The target is an AcrR family DNA-binding transcriptional regulator from Actinomycetes.

Target sequence: MPRVPSSVHGVVTSRNAAATQQRILEQAQRQFAQYGYATITVKGVADAAGVSPNLITRYFGSKEGLFLAATRVEIPVADSFDGDRAELGTRLAASIVQRWFGAPGEDPLHRYLRDSGLDDAEARSRAAAIDAFVLGVSTRRRVLRAELGDPGDLQAWLATTIQRLADG

Starting binder: MSEEEIELFLRMLRNGIESIDPDKMPPKEKRRILARIMKALMQLAVFYPDTPVSPESIKEIFSMALEKQRELVRR

Modelled complex:
Amino acid sequence: MPRVPSSVHGVVTSRNAAATQQRILEQAQRQFAQYGYATITVKGVADAAGVSPNLITRYFGSKEGLFLAATRVEIPVADSFDGDRAELGTRLAASIVQRWFGAPGEDPLHRYLRDSGLDDAEARSRAAAIDAFVLGVSTRRRVLRAELGDPGDLQAWLATTIQRLADG
Amino acid sequence: MSEEEIELFLRMLRNGIESIDPDKMPPKEKRRILARIMKALMQLAVFYPDTPVSPESIKEIFSMALEKQRELVRR
Repeated sequence: MPRVPSSVHGVVTSRNAAATQQRILEQAQRQFAQYGYATITVKGVADAAGVSPNLITRYFGSKEGLFLAATRVEIPVADSFDGDRAELGTRLAASIVQRWFGAPGEDPLHRYLRDSGLDDAEARSRAAAIDAFVLGVSTRRRVLRAELGDPGDLQAWLATTIQRLADG
Repeated sequence: MSEEEIELFLRMLRNGIESIDPDKMPPKEKRRILARIMKALMQLAVFYPDTPVSPESIKEIFSMALEKQRELVRR
């Protein structure tokens, strides 16, 4: 489905394209880190990567698209959304942070909750509550490590709390 | 991610926050960039808690992001 089946001039090009994309991303990351988002240009990244600016636009769309790609945190896509809502808290406690919504556009947690049977307003409200809770716990854990206990107890507490928020 | 990669990544996020100019960037772009930075910080804080960078560094950058967000939402 993602590929044209029988006229595949792109198989070798796809491997070369991936290597080229990675080279572009590495240059983008260095320049964003050195100069900041507002200062860098697609042309400047292209020059440093040894490619045309049109190629960057083709792969990433825009400077914003390039920044979004350069700031992606590699997180395993968990199977946490494959299953009953009754087990959502446990699945999400291990993975919500891994997958804080990888797809551009709609918040995946909001979409998941709506697809599980909640109306849009309720799904948005519960997704916001879970997001706020996870942010608060993560910030507090980083500052007050001794207060959060060992990882196993933390994971169980997170699972229970997130599940309550998902259930309403 | 290696220690060098994480440090470069955090520097990218810090400088991204500092370079956002309320008067020079389209409003939607400013908000999307800041939201992306905050999302990346959260992902690092939760998925990479044992990284070779200090938790204080991540907290500091997150505080910078919140401060920038208040500037952009003048209220």

All structures and binding effects here are computed estimates that only experiments could confirm.

The first round put leucine in place of the binder's Met12, aspartate in place of Glu29, phenylalanine in place of Lys39 and methionine in place of Val46. On the target, Met12 had rested against Gln29, Phe32, Ala33, Ala70 and Thr71, Glu29 had hydrogen-bonded to Tyr37, Lys39 had met Trp100 and Phe101, and Val46 had touched Val97. The variant was predicted to bind far worse and was dropped. It had no reliable placement, leaving the cause unclear.

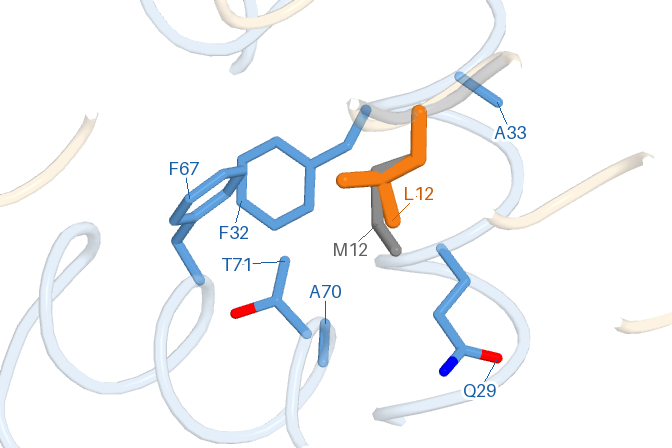
Leucine in place of Met12 near target Phe32 and Ala33, with the old side chain gray, the new one orange and target residues blue. Here and below, any dashes link polar atoms that lie close in one sampled model; the description keeps to bonds found in a majority of the models.

Round two tried isoleucine alone in place of Met12, at that same largely hydrophobic patch. Predicted affinity increased greatly, and this became the working design. The binder shifted, with Ile12 keeping target Gln29, Phe32 and Ala33 while trading Ala70 and Thr71 for Phe67. A shorter, stiffer side chain may fit more snugly between the two aromatic rings.

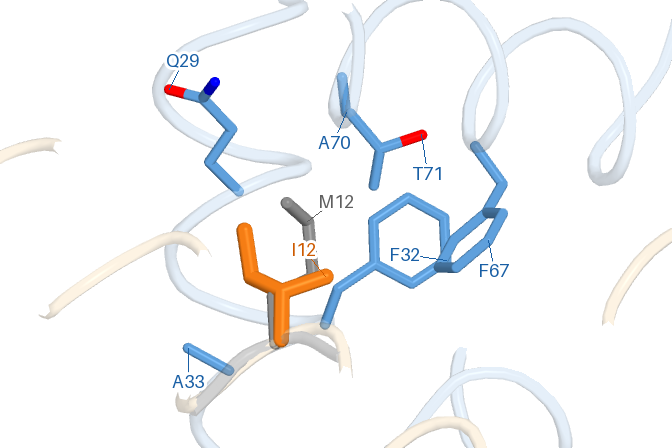
Isoleucine in place of Met12, with target Phe32, Ala33 and Phe67.

Next came tryptophan in place of both Met25 and Glu29, which touched target Tyr37, and asparagine in place of Ala35, which had no lasting contact. Binding was expected to fall sharply, and the replacements were discarded. No convincing complex emerged, though two bulky rings could plausibly have crowded Tyr37.

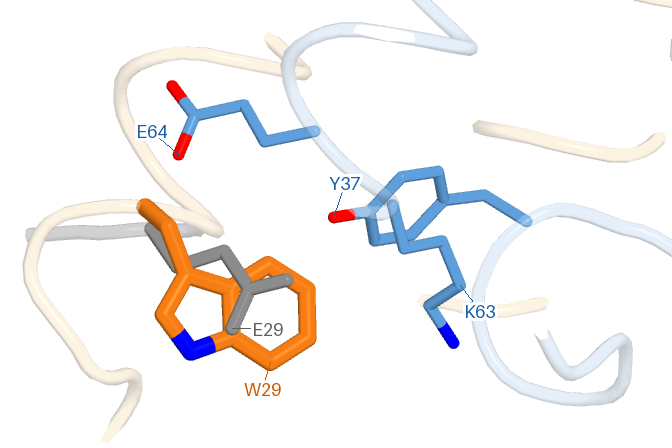
Tryptophan in place of Glu29, with target Tyr37, Lys63 and Glu64.

Round four put phenylalanine in place of Val46, by now out of regular contact with the target. The binder was expected to bind about as tightly, so valine stayed. The ring found no consistent partner, although a shift brought binder Met42 against target Leu135.

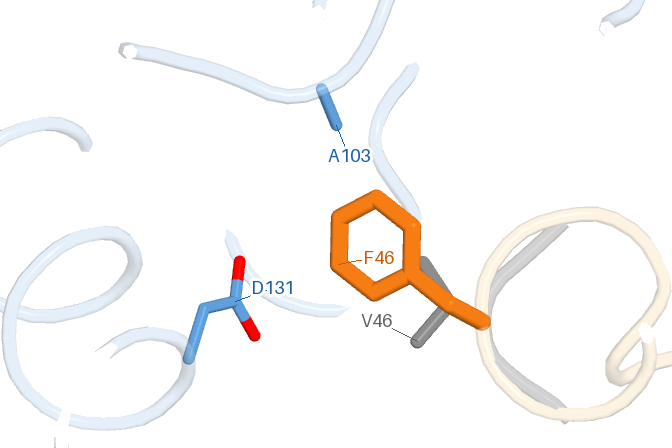
Phenylalanine in place of Val46, with target Ala103 and Asp131.

Round five tested arginine in place of Gln43, a second-helix residue lying against target Val73. This made a weaker binder in the prediction and was set aside. Arg43 reached target Ile75 as well, but a charge beside two hydrophobic side chains may have cost more than the added contact repaid.

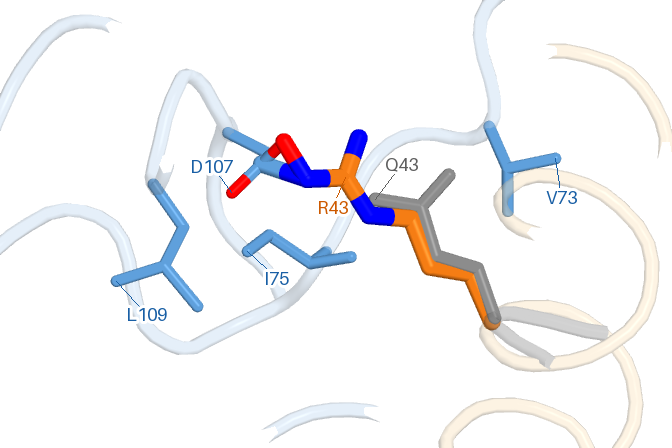
Arginine in place of Gln43, with target Val73 and Ile75.

Round six combined tryptophan in place of Phe9, alanine in place of Ser19 and glutamine in place of Phe47. Phe9 had covered target Thr71, Arg72 and Val73, Ser19 had hydrogen-bonded to the backbone of Tyr37 and Ala38, and Phe47 had leaned on Ile75 and Pro76. The variant probably bound far worse and was abandoned. It could not be positioned with confidence; losing the hydroxyl or disturbing either aromatic contact might explain that.

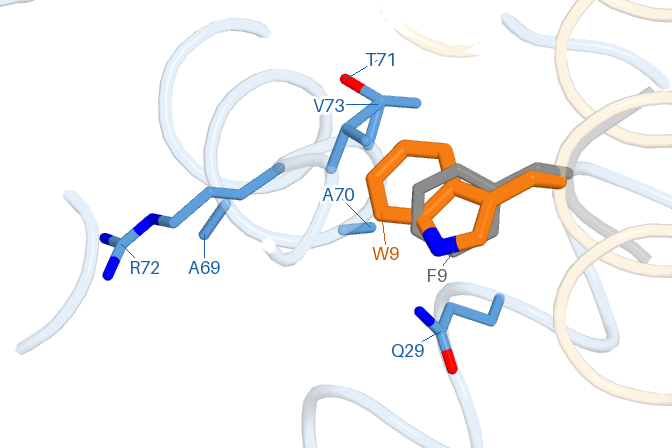
Tryptophan in place of Phe9, with target Thr71, Arg72 and Val73.

Round seven brought serine in place of Ala35, isoleucine in place of Leu44 and arginine in place of Lys59. Only Leu44 had a steady partner, target Val73. Predicted affinity stayed roughly put, as did the working design. Ile44 preserved that hydrophobic contact, Ser35 found none, and Arg59 merely grazed target Val143.

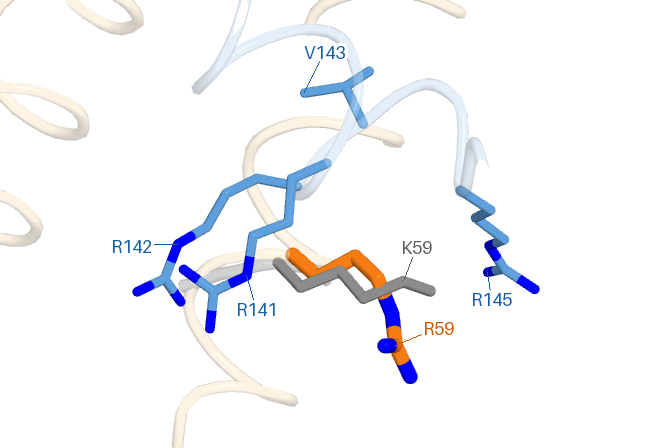
Arginine in place of Lys59, with target Arg142 and Val143.

Round eight put serine in place of Gly16, aspartate in place of Met42, phenylalanine in place of Val46 and tyrosine in place of Phe47. Gly16 had brushed target Gly36 and Tyr37, Phe47 lay on Ile75 and Pro76, and the other two had no stable contacts. Binding was expected to rise, and all four were carried forward.

In the shifted complex, Ser16 nestled against target Gly36, Tyr37 and Phe67 and hydrogen-bonded to the Tyr37 backbone. Asp42 formed a salt bridge with target Arg141, Tyr47 kept the old ring's partners, and Phe46 still had none. The new polar interactions are plausible contributors, but neither was tested alone.

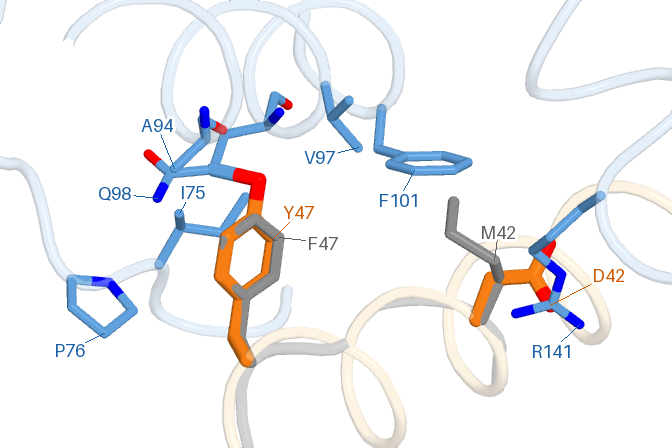
Tyrosine in place of Phe47 and aspartate in place of Met42, with target Ile75, Pro76 and Arg141.

Round nine tried threonine in place of Ser2, which made no regular contact at the binder's N-terminus. The variant was expected to bind just as tightly and was not kept. Threonine also stayed clear of the target.

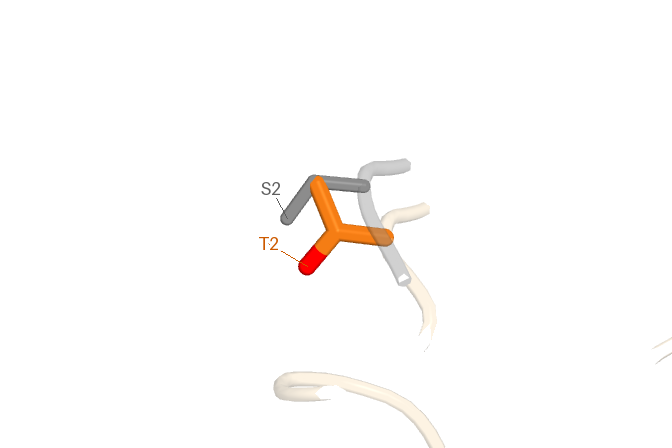
Threonine in place of Ser2, with no target residue close enough to show.

Round ten put arginine in place of Lys24, a loop residue without a target partner. The modelled binder was about equally effective, so lysine remained. The replacement conserved the charge and added no contact.

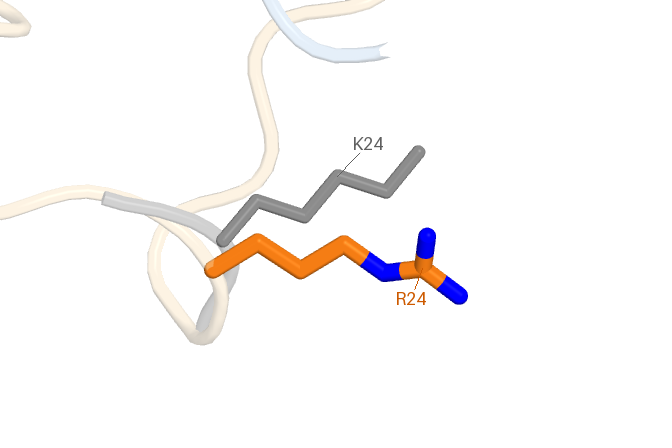
Arginine in place of Lys24, with no target residue close enough to show.

Round eleven introduced valine in place of Ala40, glycine in place of Pro49 and glutamate in place of Pro52. Ala40 had skimmed target Thr71 and Val73, while neither loop proline engaged the target. The variant was predicted to bind better and became the working design.

The replaced positions gained no contacts, so they do not readily explain the result. Elsewhere, binder Arg36 gained a hydrogen bond to the backbone of target Leu68, Lys39 settled against target Trp100, and Leu13 left target Thr71. The benefit may have been indirect.

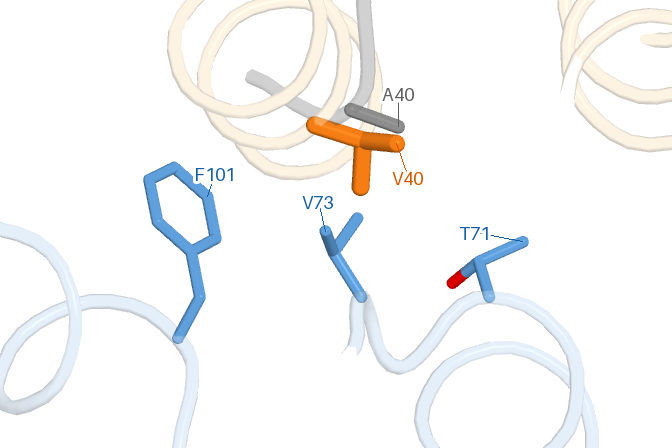
Valine in place of Ala40, with target Thr71, Val73 and Phe101.

Round twelve put phenylalanine in place of Leu8, methionine in place of Glu29, lysine in place of Ile33 and glutamate in place of Asp42. On the target, Leu8 had touched Gln29, Glu29 had bonded to Tyr37, and Ile33 had sat against Tyr37, Glu64 and Phe67; Asp42 by now only brushed Ser138. Predicted affinity decreased steeply, and the set was rejected. With no dependable structure, the lost hydrogen bond and a charge pushed among aromatic rings are only suspects.

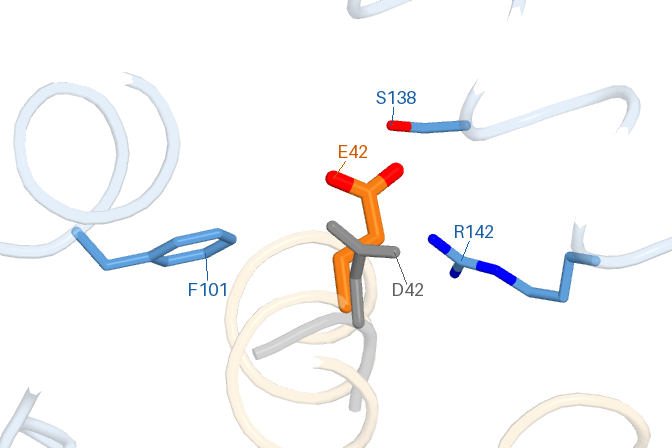
Glutamate in place of Asp42, with target Phe101, Ser138 and Arg142.

Round thirteen tested glutamine in place of Arg75, the binder's unengaged C-terminal residue. Binding was expected to hold, and arginine was retained. Gln75 found no partner either, and binder Lys39 left target Trp100 at no apparent cost.

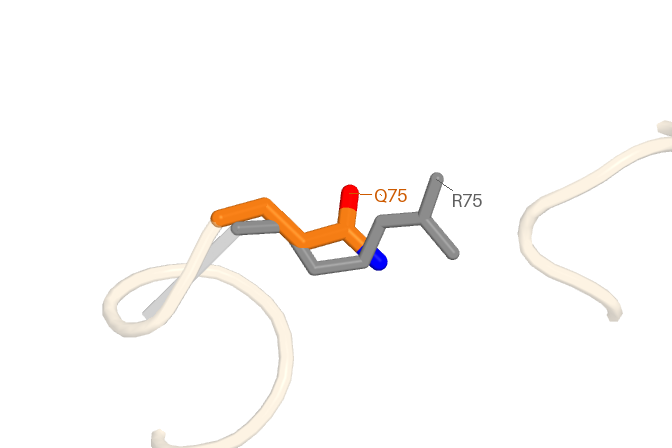
Glutamine in place of Arg75, with no target residue close enough to show.

Round fourteen tried leucine in place of Ile20, a loop residue just reaching target Ala38. The binder was expected to bind about as tightly, so the working design stood. Leu20 also grazed target Tyr37, probably too lightly to matter.

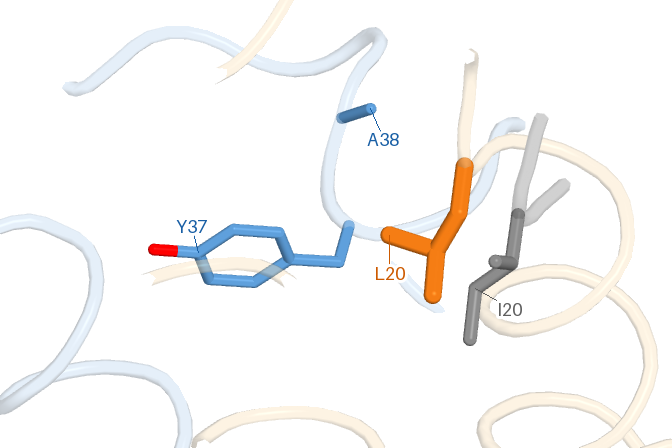
Leucine in place of Ile20, with target Tyr37 and Ala38.

Round fifteen combined leucine in place of Phe9, tyrosine in place of Ile33 and serine in place of Arg36. Phe9 and Ile33 held the contacts described earlier, while Arg36 lay along target Phe67 and Leu68 and hydrogen-bonded to Leu68 and Thr71. The result was a much weaker predicted binder and was not adopted.

Leu9 kept only target Thr71, Tyr33 left Glu64 and Phe67 while gaining Ala38, and Ser36 traded arginine's hydrogen bonds for one to Glu64. The binder shifted, and its Glu29 lost the bond to target Tyr37. Any of these losses could have contributed.

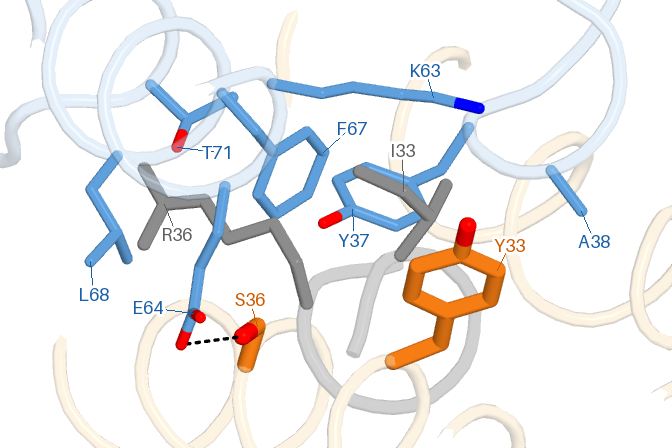
Serine in place of Arg36 and tyrosine in place of Ile33, with target Tyr37, Glu64, Phe67 and Thr71.

Round sixteen put asparagine in place of Ser16, which was tucked against target Gly36, Tyr37 and Phe67. The variant was predicted to bind far worse, so serine stayed. Asn16 kept those contacts and even added a hydrogen bond to the backbone of target Phe32, but binder Ser19 lost its packing and hydrogen bond with target Ala38. The larger side chain probably disturbed its neighbor's fit.

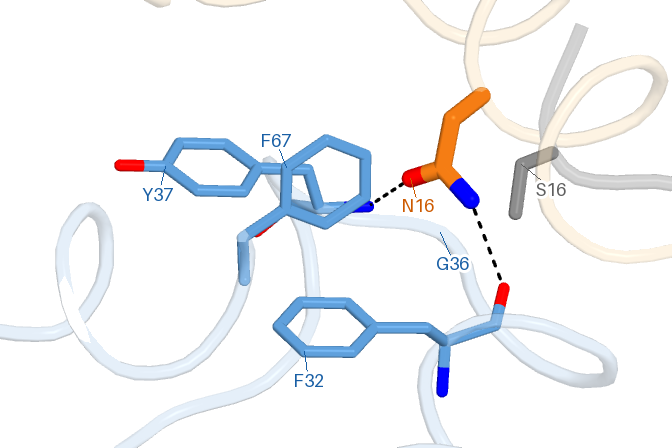
Asparagine in place of Ser16, with target Phe32, Gly36, Tyr37 and Phe67.

The best design overall came from round eleven and was predicted to bind far better than the start. It carried Ile12, Ser16, Val40, Asp42, Phe46, Tyr47, Gly49 and Glu52.

Final binder: MSEEEIELFLRILRNSIESIDPDKMPPKEKRRILARIMKVLDQLAFYYGDTEVSPESIKEIFSMALEKQRELVRR

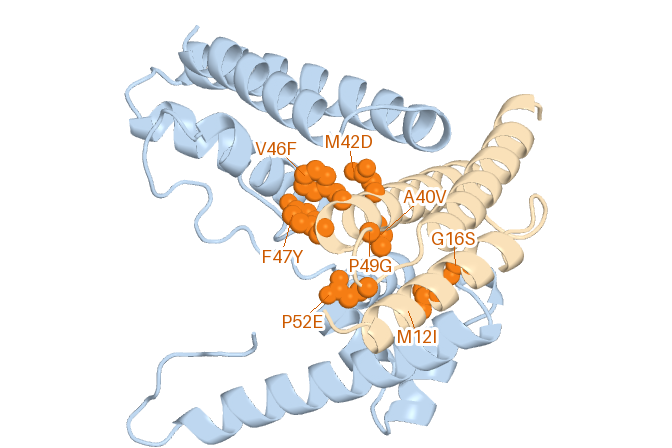
The final complex, with the target pale blue, the binder pale orange and side chains that differ from the start as orange spheres.

The predictions favor a binder fitted closely around target Phe32, Tyr37 and Phe67. Single replacements give the clearest guidance: isoleucine over methionine at binder position 12, small serine over asparagine at 16, and neutral glutamine over arginine at 43, beside target Val73 and Ile75.

With less certainty, since they were changed only in groups, the predictions favor keeping hydrogen-bonding side chains at binder positions 19, 29 and 36, compact hydrophobic isoleucine at 33, and aromatic rings at 9 and 47 along the target's Thr71 to Pro76 stretch. Conservative changes at the binder's ends and first loop offered little. Extra bulk near target Tyr37 and charge against hydrophobic surfaces appear best avoided, even when they bring a new contact.